A proline sat on a strand of the target, a BON domain-containing protein from Cellulomonadaceae, offering its nonpolar ring to an antibody Fv. Nearby lay an aspartate and a loop containing several glycines. The structures and binding outcomes described here were all predicted by computer, and none was measured.

Target: MADLDRARAAKARLRSDLAGRSGVSGVGIARGADGYHVRVNLERESDRTGVPGQVEGVPVDVRVSGTIRAGG

Starting Fv: VH: EVQLVQSGAEVKKPGESLKISCKGSGYTFTYYRIGWVRQMPGKGLEWMGDIQIVFSKATYSEKFKVQVTISADKSISTAYLQWSSLKASDTAMYYCAREHNSGKRITVKDLDYWGQGTLVTVSS VL: DIVMTQTPLSLSVTPGQPASISCRSSQSLLFSNGINLLHWYLQKPGQSPQLLIYKASDRFSGVPDRFSGSGSGTDFTLKISRVEAEDVGVYYCSQVLQSPFTFGQGTKVEIK

Predicted structure:
Amino acid sequence: MADLDRARAAKARLRSDLAGRSGVSGVGIARGADGYHVRVNLERESDRTGVPGQVEGVPVDVRVSGTIRAGG
Amino acid sequence: EVQLVQSGAEVKKPGESLKISCKGSGYTFTYYRIGWVRQMPGKGLEWMGDIQIVFSKATYSEKFKVQVTISADKSISTAYLQWSSLKASDTAMYYCAREHNSGKRITVKDLDYWGQGTLVTVSS
Amino acid sequence: DIVMTQTPLSLSVTPGQPASISCRSSQSLLFSNGINLLHWYLQKPGQSPQLLIYKASDRFSGVPDRFSGSGSGTDFTLKISRVEAEDVGVYYCSQVLQSPFTFGQGTKVEIK
């Protein structure tokens, strides 16, 4: 897990990398038991392709639940 | 340097439970996924599913999702494959493998390091 | 599911001669970023599989340069420029474009 500053940097990098991809409804930061991570919200399971499991040591949690509001 | 060491061969009867293990070393275990691959006797390779270690979050091939449970204990760098009730048709070699996560913009999910395999024999 | 079809299913090769294995997918493996999500593995007799080629054409660490991968979209080829005794085993192609990840049937390579 990571501190908040590292998570912010990872989020910014990942949001840039995913820009323009259909099926990505949001990229945010979440707090887990062991620190901060990035959360990526996808519309369909098939949109998961190519999304990394971590960026610069910061974990990425991928969620599939259709359209999801930002922050959540 | 990167190693995945699996638990030893198992001989079981139908209906018994089983949990086999895959211990990773030589890398940061929580940075990667561990995939499970079945090879039935004389047959090819079948991807069963994988687990994102840091979150203990499993993904399953539809064929296997009601047949097995994939789990992990990150405190001891170990992933598991588990059956609640074995069938004779579960007789196979089971491999764990690390899904490569280079930290690049996209992951390409190559299975770069493999365990030695665990032979599971289920017979009456 | 994406079906992966390998040809031939077996190959007998004179040592020092080239070998070529074809892998065809039921749909394009070319991802939106221009990368083909296709990998090659070798399973030597009595061993676990090992990664040879990833992203269709990149050799994994320690893989000799006599192994090369090519192709794009639905048609891919693994070539061994000069087959050696240590190259015997079963070669598998695999796609990771979408779940479930799938393998070809395997191509058994033997020395004759």
């Amino acid at each position: 897990m990571a501190d908040l500053d590292r998570a912010r940097a990872a989020k910014a990098r990942l949001r840039s990398d995913l820009a323009g991809r259909s099926g990505v409804s949001g990229v945010g930061i979440a707090r887990g038991a062991d620190g901060y991570h990035v959360r990526v919200n996808l519309e369909r399971e098939s949109d998961r392709t190519g999304v990394p499991g971590q960026v610069e040591g910061v974990p990425v949690d991928v969620r599939v639940s259709g359209t999801i509001r930002a922050g959540g | 340097e990167v190693q995945l060491v699996q638990s030893g061969a198992e001989v079981k009867k139908p209906g018994e439970s089983l949990k086999i293990s895959c211990k990773g070393s030589g890398y940061t275990f929580t940075y990667y996924r561990i995939g499970w691959v079945r090879q039935m006797p004389g047959k090819g390779l079948e991807w069963m599913g994988d687990i994102q270690i840091v979150f203990s979050k499993a993904t399953y091939s539809e064929k296997f999702k009601v047949q097995v449970t994939i789990s992990a204990d990150k405190s001891i760098s170990t992933a598991y494959l588990q059956w609640s009730s074995l069938k004779a048709s579960d007789t196979a070699m089971y491999y764990c493998a690390r899904e490569h996560n280079s930290g690049k913009r996209i992951t390409v999910k190559d299975l770069d390091y493999w365990g030695q395999g665990t032979l599971v024999t289920v017979s009456s | 599911d994406i079906v992966m079809t390998q040809t031939p299913l077996s190959l007998s090769v004179t040592p020092g001669q080239p070998a070529s294995i074809s892998c065809r997918s039921s749909q394009s493996l070319l991802f939106s970023n221009g990368i083909n999500l296709l990998h090659w593995y070798l399973q030597k007799p009595g061993q676990s599989p090992q990664l040879l080629i990833y992203k269709a054409s990149d050799r994994f660490s320690g893989v000799p340069d006599r192994f090369s991968g090519s192709g794009s979209g639905t048609d891919f080829t693994l070539k061994i420029s000069r087959v050696e005794a240590e190259d015997v085993g079963v070669y598998y192609c695999s796609q990771v474009l979408q779940s479930p990840f799938t393998f070809g049937q395997g191509t058994k390579v033997e020395i004759k």

The prefixes H: and L: mark the antibody's heavy and light chains, and residues without a prefix belong to the target. Numbering is sequential along each chain. Each candidate was made from and compared with the reference, the best design up to that point, beginning with the starting Fv.

The first candidate combined H:F55Y with H:R105K, and its predicted affinity was lower. In CDR-H2, H:F55 had rested against H37, P59, V60 and D61, while H:R105 in CDR-H3 had formed a salt bridge with the helix residue D17. The candidate could not be placed reliably on the target, and the effects of the two changes could not be separated.

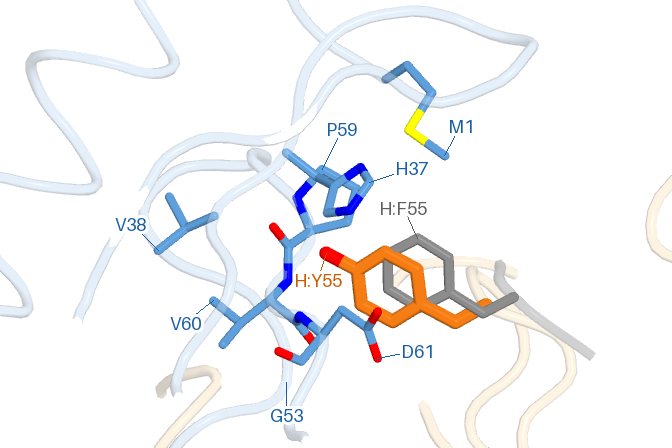
H:F55Y near H37 and P59, laid onto the reference pose, with the old side chain gray, the new one orange and target residues blue. Only one of the repeated predictions is pictured each time, with dashes for its possible hydrogen bonds; the description keeps to bonds found in a majority of the models.

With H:K57L, predicted binding was greatly reduced. This CDR-H2 lysine had made a salt bridge with D61 and a hydrogen bond to the V62 backbone, despite the positive R63 close by. The new binding geometry was uncertain, but a leucine side chain can form neither bond, which probably explained the loss.

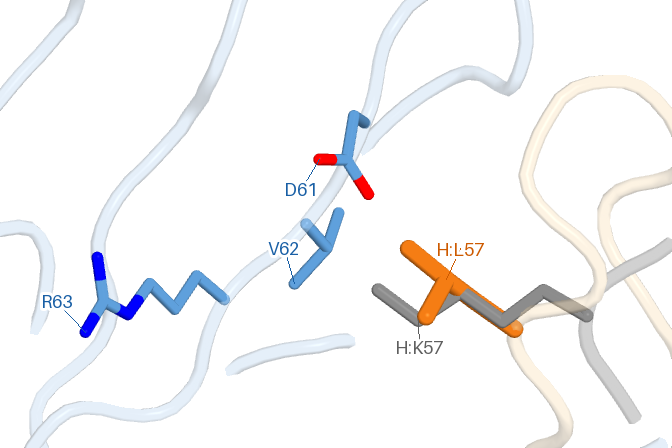
H:K57L beside D61, V62 and R63.

H:F55L gave a much lower predicted affinity and no dependable model of the complex. Leucine is hydrophobic, but it is smaller than phenylalanine and branched, so it may have been unable to cover the strand surface as the flat ring had.

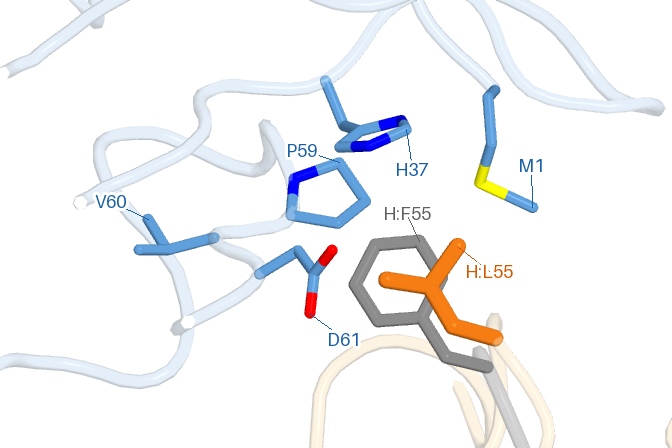
H:F55L with H37, P59, V60 and D61.

H:F55Y alone was expected to reduce affinity sharply. Tyrosine adds only a hydroxyl, which suggested little tolerance for bulk or polarity at the ring's tip, although the structure was too uncertain to confirm this. The contacts did not explain why the drop had been milder alongside H:R105K.

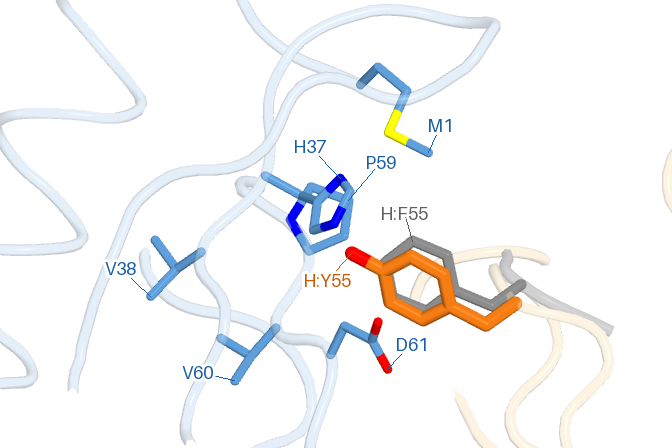
H:F55Y laid onto the reference pose, near H37, V38 and P59.

The next candidate carried H:T107A in CDR-H3, and predicted binding was greatly improved. Both threonine and alanine made a backbone-to-backbone hydrogen bond with G50 and leaned on P52, so the contacts offered no direct explanation. Perhaps a lone methyl group fitted more easily where the two backbones met. This candidate became the reference.

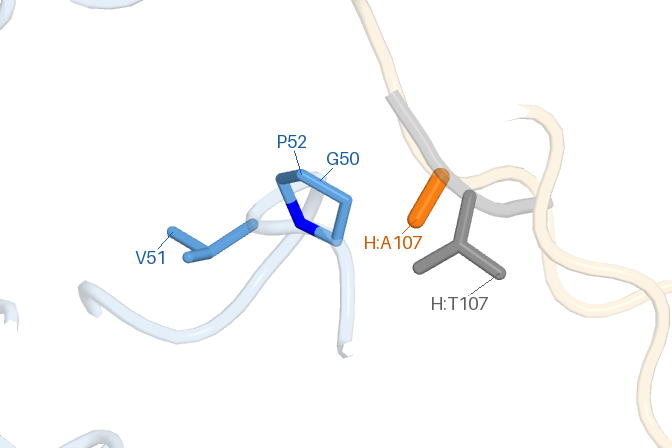
H:T107A against G50, V51 and P52.

Pairing H:F55W with H:I106Y made predicted affinity much lower. In the reference, H:F55 touched M1 as well as its strand partners, and H:I106 lay against G50. Either larger aromatic side chain could have crowded the interface, but no trustworthy structure emerged to show whether it did.

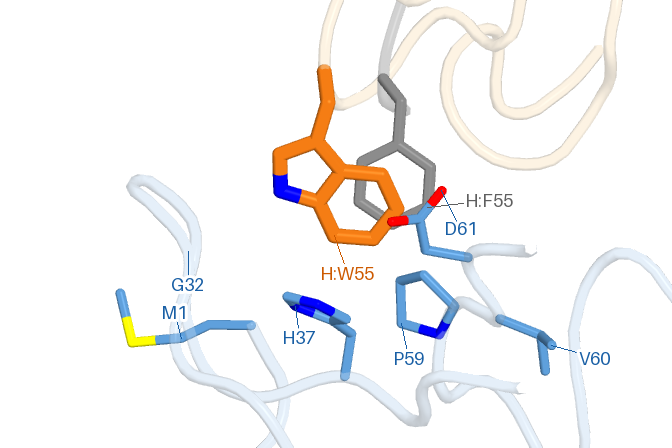
H:F55W among M1, H37, P59 and D61.

For H:I106R with H:A107V, predicted binding was strongly reduced. The antibody sat differently on the target. In place of the isoleucine's contact with G50, the arginine lay against R21, bringing positive charges together, and the valine kept neither the G50 hydrogen bond nor the P52 contact. Repulsion, crowding or both may have displaced the loop.

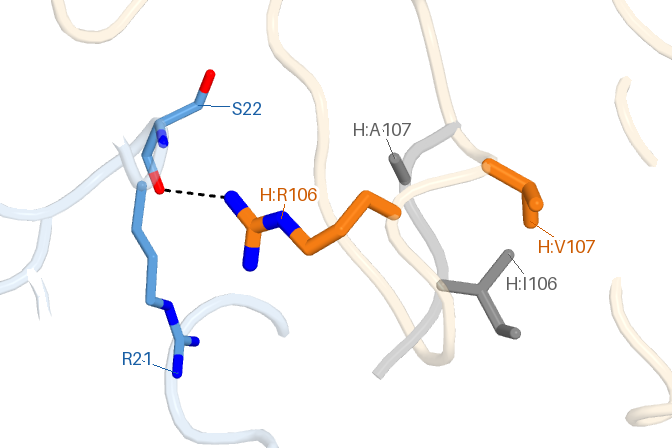
H:I106R and H:A107V near R21 and S22, with the reference laid onto the new pose.

H:F55L together with H:K104T was expected to reduce affinity substantially. H:K104 had only grazed R13 and D17, and the candidate's placement was unreliable. Given the earlier result for H:F55L alone, losing the ring could have been enough to cause the drop.

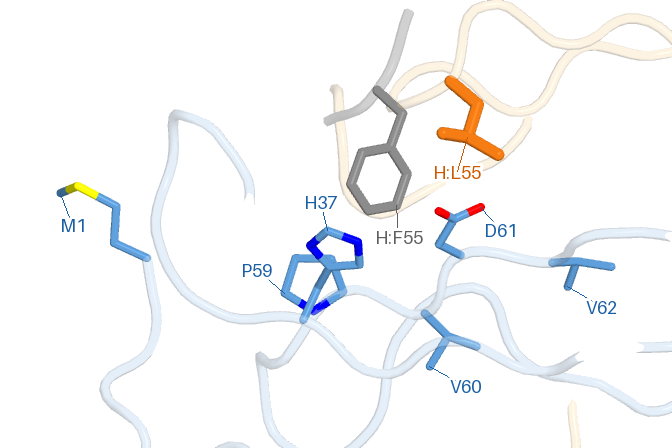
H:F55L beside M1, H37 and the strand from P59 to V62.

In CDR-H1, H:Y31L and H:Y32N together gave a higher predicted affinity. H:Y31 had rested on G57, whereas H:L31 reached Q54, G57 and P59. Neither residue at H:32 held a lasting contact with the target, so the leucine's broader packing was the likelier cause, though this pair alone could not establish it. Both changes were carried forward.

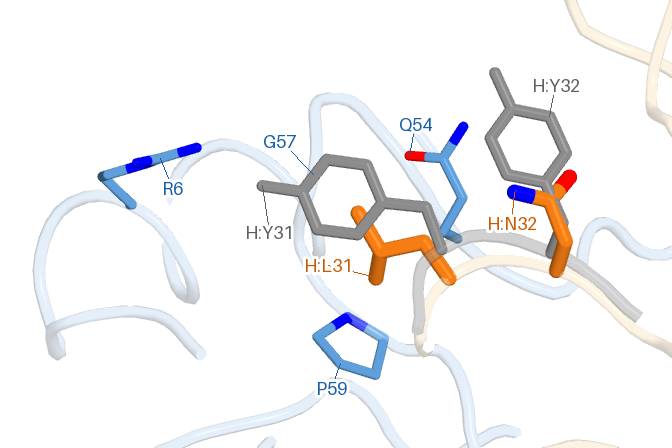
H:Y31L and H:Y32N with Q54, G57 and P59.

When H:F55L was combined with L:D58N, predicted affinity was far lower. The leucine kept only D61, giving up H37, P59 and V60, and H:L31 also lost touch with P59. Position L:58 in CDR-L2 had no stable target contact in either form. The phenylalanine therefore seemed to support nearby packing as well as its own.

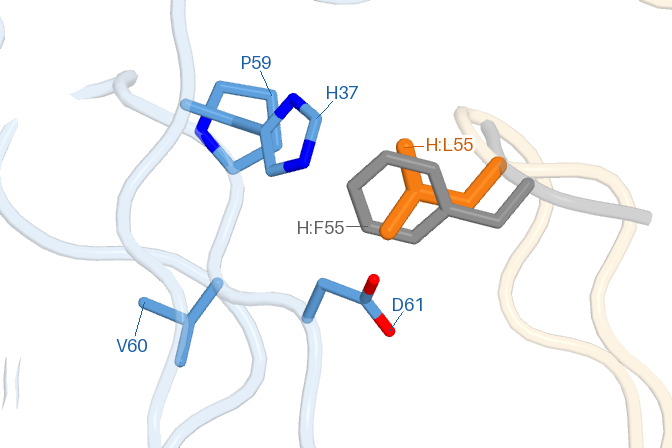
H:F55L facing H37, P59, V60 and D61.

H:Q52I plus H:K57N left predicted binding greatly reduced. H:Q52 had hydrogen-bonded to the V60 backbone, and H:K57 had engaged D61 and V62. Isoleucine has no polar side-chain group, and asparagine is shorter than lysine and uncharged. The pair plausibly loosened the polar hold on this strand, although the resulting arrangement was unclear.

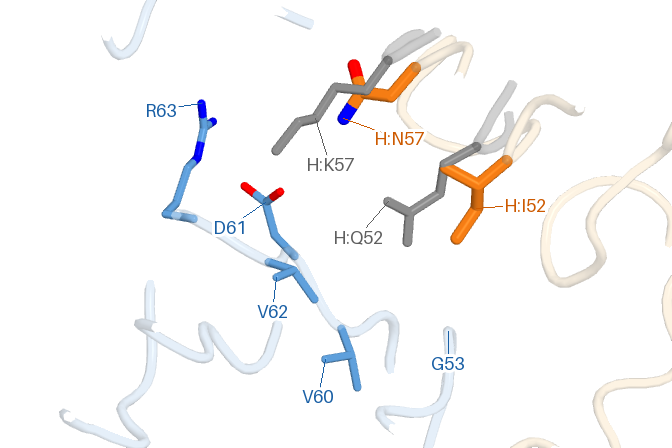
H:Q52I and H:K57N near G53, V60, D61 and V62.

H:L31Y, which restored the tyrosine while retaining H:N32, lowered predicted affinity. The tyrosine touched Q54 and G57 but missed P59, and H:A107 lost some packing against G50. This single change showed that leucine was favored in its own right, probably because it reached the proline.

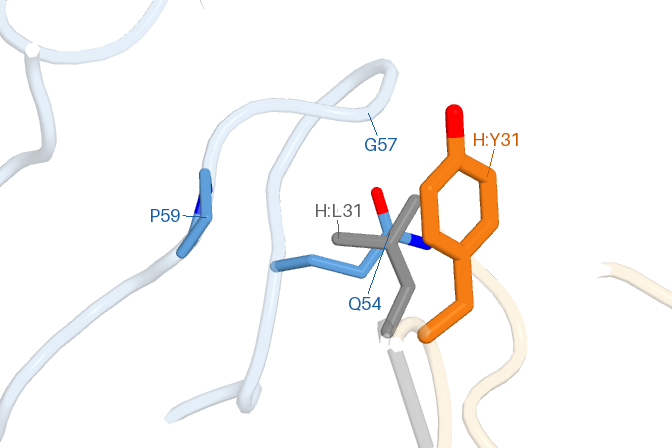
H:L31Y beside Q54, G57 and P59.

H:R33F, also in CDR-H1, was expected to enhance affinity. The arginine had been close to the target's R48, while the phenylalanine merely brushed G53. With so little new contact, relief of repulsion between positive charges was the most plausible reason. The change joined the reference.

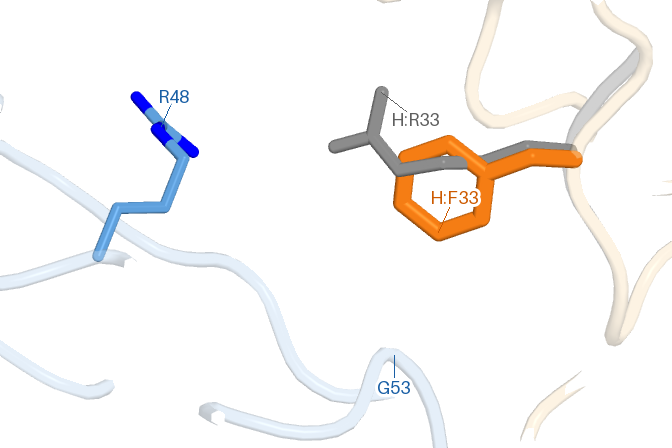
H:R33F with R48 and G53.

A candidate bearing H:L31A and H:F55L had a much lower predicted affinity. The alanine made only a glancing contact with Q54, and the leucine at H:55 held only D61. Both positions thus let go of P59, and closer packing of H:F33 against G53 apparently could not compensate.

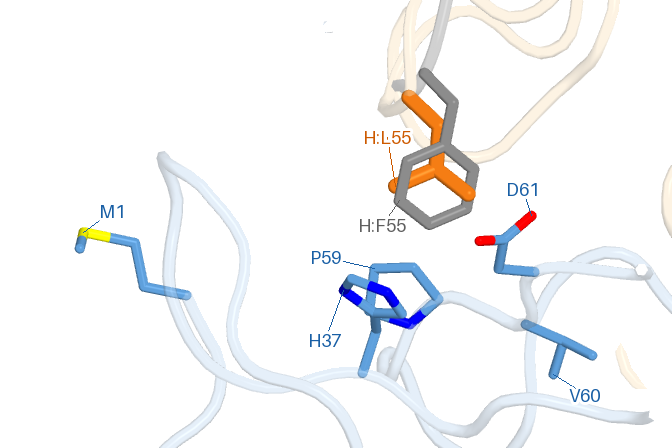
H:F55L near M1, H37, P59 and D61.

With H:F33E and H:A107S, predicted binding was reduced. Glutamate might have attracted R48, but it found no steady partner. Serine preserved the G50 hydrogen bond and the P52 contact, and H:N101 even gained packing and a backbone hydrogen bond with Q54. The contacts did not clearly account for the decline, though moving polar groups out of water may have carried a cost.

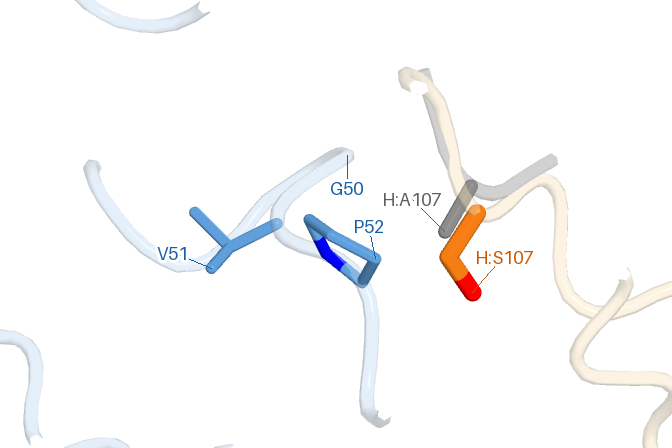
H:A107S alongside G50, V51 and P52.

Combining H:A107S with L:F31N was expected to reduce affinity markedly. Here the serine still touched P52 but lacked the hydrogen bond to G50. In CDR-L1, L:F31 had lain against T49, and the asparagine made no lasting contact. Since serine had kept its backbone bond in the previous candidate, the light-chain ring may have helped hold this target loop against CDR-H3.

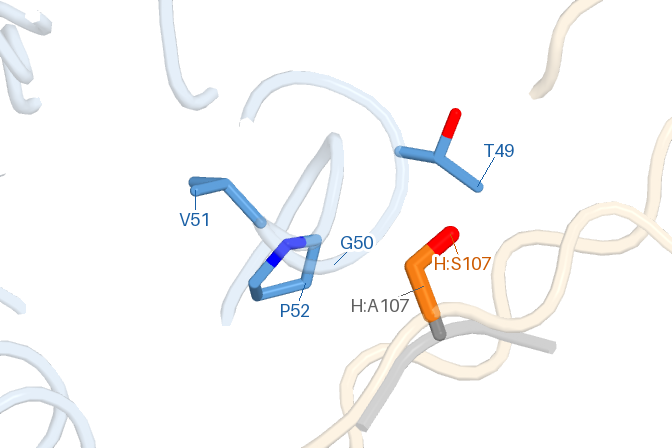
H:A107S and the target loop from T49 to P52.

H:F55L was then made alone in the current reference, and predicted affinity was far lower. Contacts with M1, H37, P59 and V60 disappeared, leaving D61, while H:F33 settled against G53. The gains elsewhere had evidently not made the aromatic ring dispensable.

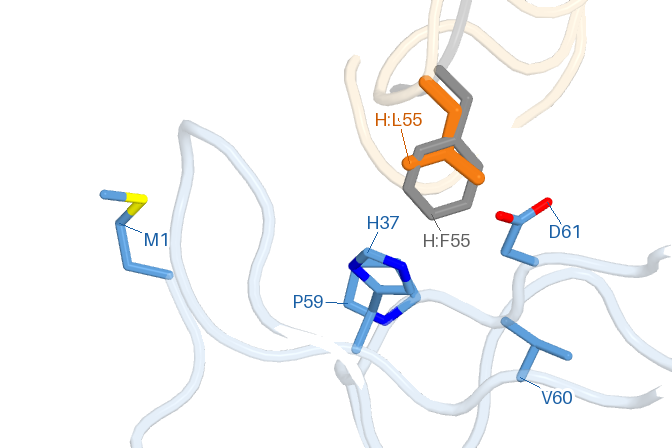
H:F55L with M1, H37, P59, V60 and D61.

In the same reference, H:F55Y greatly reduced predicted binding. The tyrosine retained H37, P59, V60 and D61 and added a hydrogen bond to H37, losing only M1. Those contacts hardly explained so large a drop. One possibility was that accommodating the hydroxyl cost more than its hydrogen bond returned.

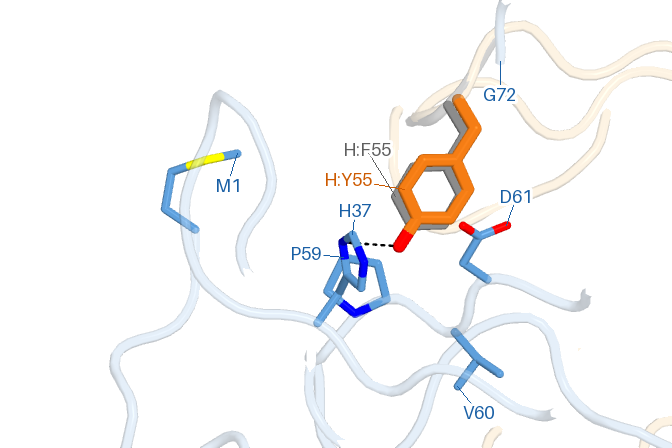
H:F55Y among M1, H37, P59 and D61.

The best design overall was the candidate that added H:R33F to H:T107A, H:Y31L and H:Y32N. Its interface was modelled with confidence, and its predicted affinity was much higher than that of the starting Fv.

Best design: VH: EVQLVQSGAEVKKPGESLKISCKGSGYTFTLNFIGWVRQMPGKGLEWMGDIQIVFSKATYSEKFKVQVTISADKSISTAYLQWSSLKASDTAMYYCAREHNSGKRIAVKDLDYWGQGTLVTVSS VL: DIVMTQTPLSLSVTPGQPASISCRSSQSLLFSNGINLLHWYLQKPGQSPQLLIYKASDRFSGVPDRFSGSGSGTDFTLKISRVEAEDVGVYYCSQVLQSPFTFGQGTKVEIK

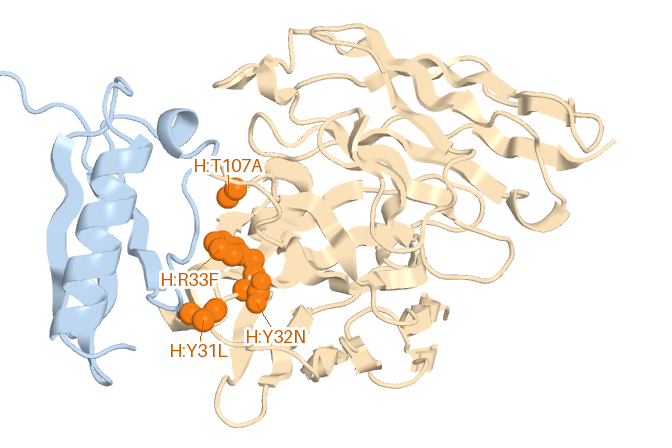
The whole final complex, with the target pale blue, the antibody pale orange and side chains that differ from the start as orange spheres.

Against this target, the predictions favored nonpolar packing around P59, with phenylalanine at H:55, leucine at H:31 and the unvaried H:V54 alongside. They also favored polar partners for the same strand: lysine at H:57 for D61 and the V62 backbone, and probably glutamine at H:52 for the G53 and V60 backbones. At the loop from T49 to P52, the preferred arrangement was a small alanine at H:107, supported by H:I106 and L:F31, although those two were changed only in pairs. The best model also kept salt bridges from H:R105 to D17 and from H:K74 to D34, plus a backbone hydrogen bond from L:L97 to T49, none of them tested in isolation.

At H:33, near R48, neutral phenylalanine was preferred to arginine. The choices to avoid, by these predictions, were a positive charge there, a larger side chain at H:107, loss of the H:57 lysine and, most consistently, leucine or tyrosine in place of H:F55, where tryptophan also fared poorly in its one pairing.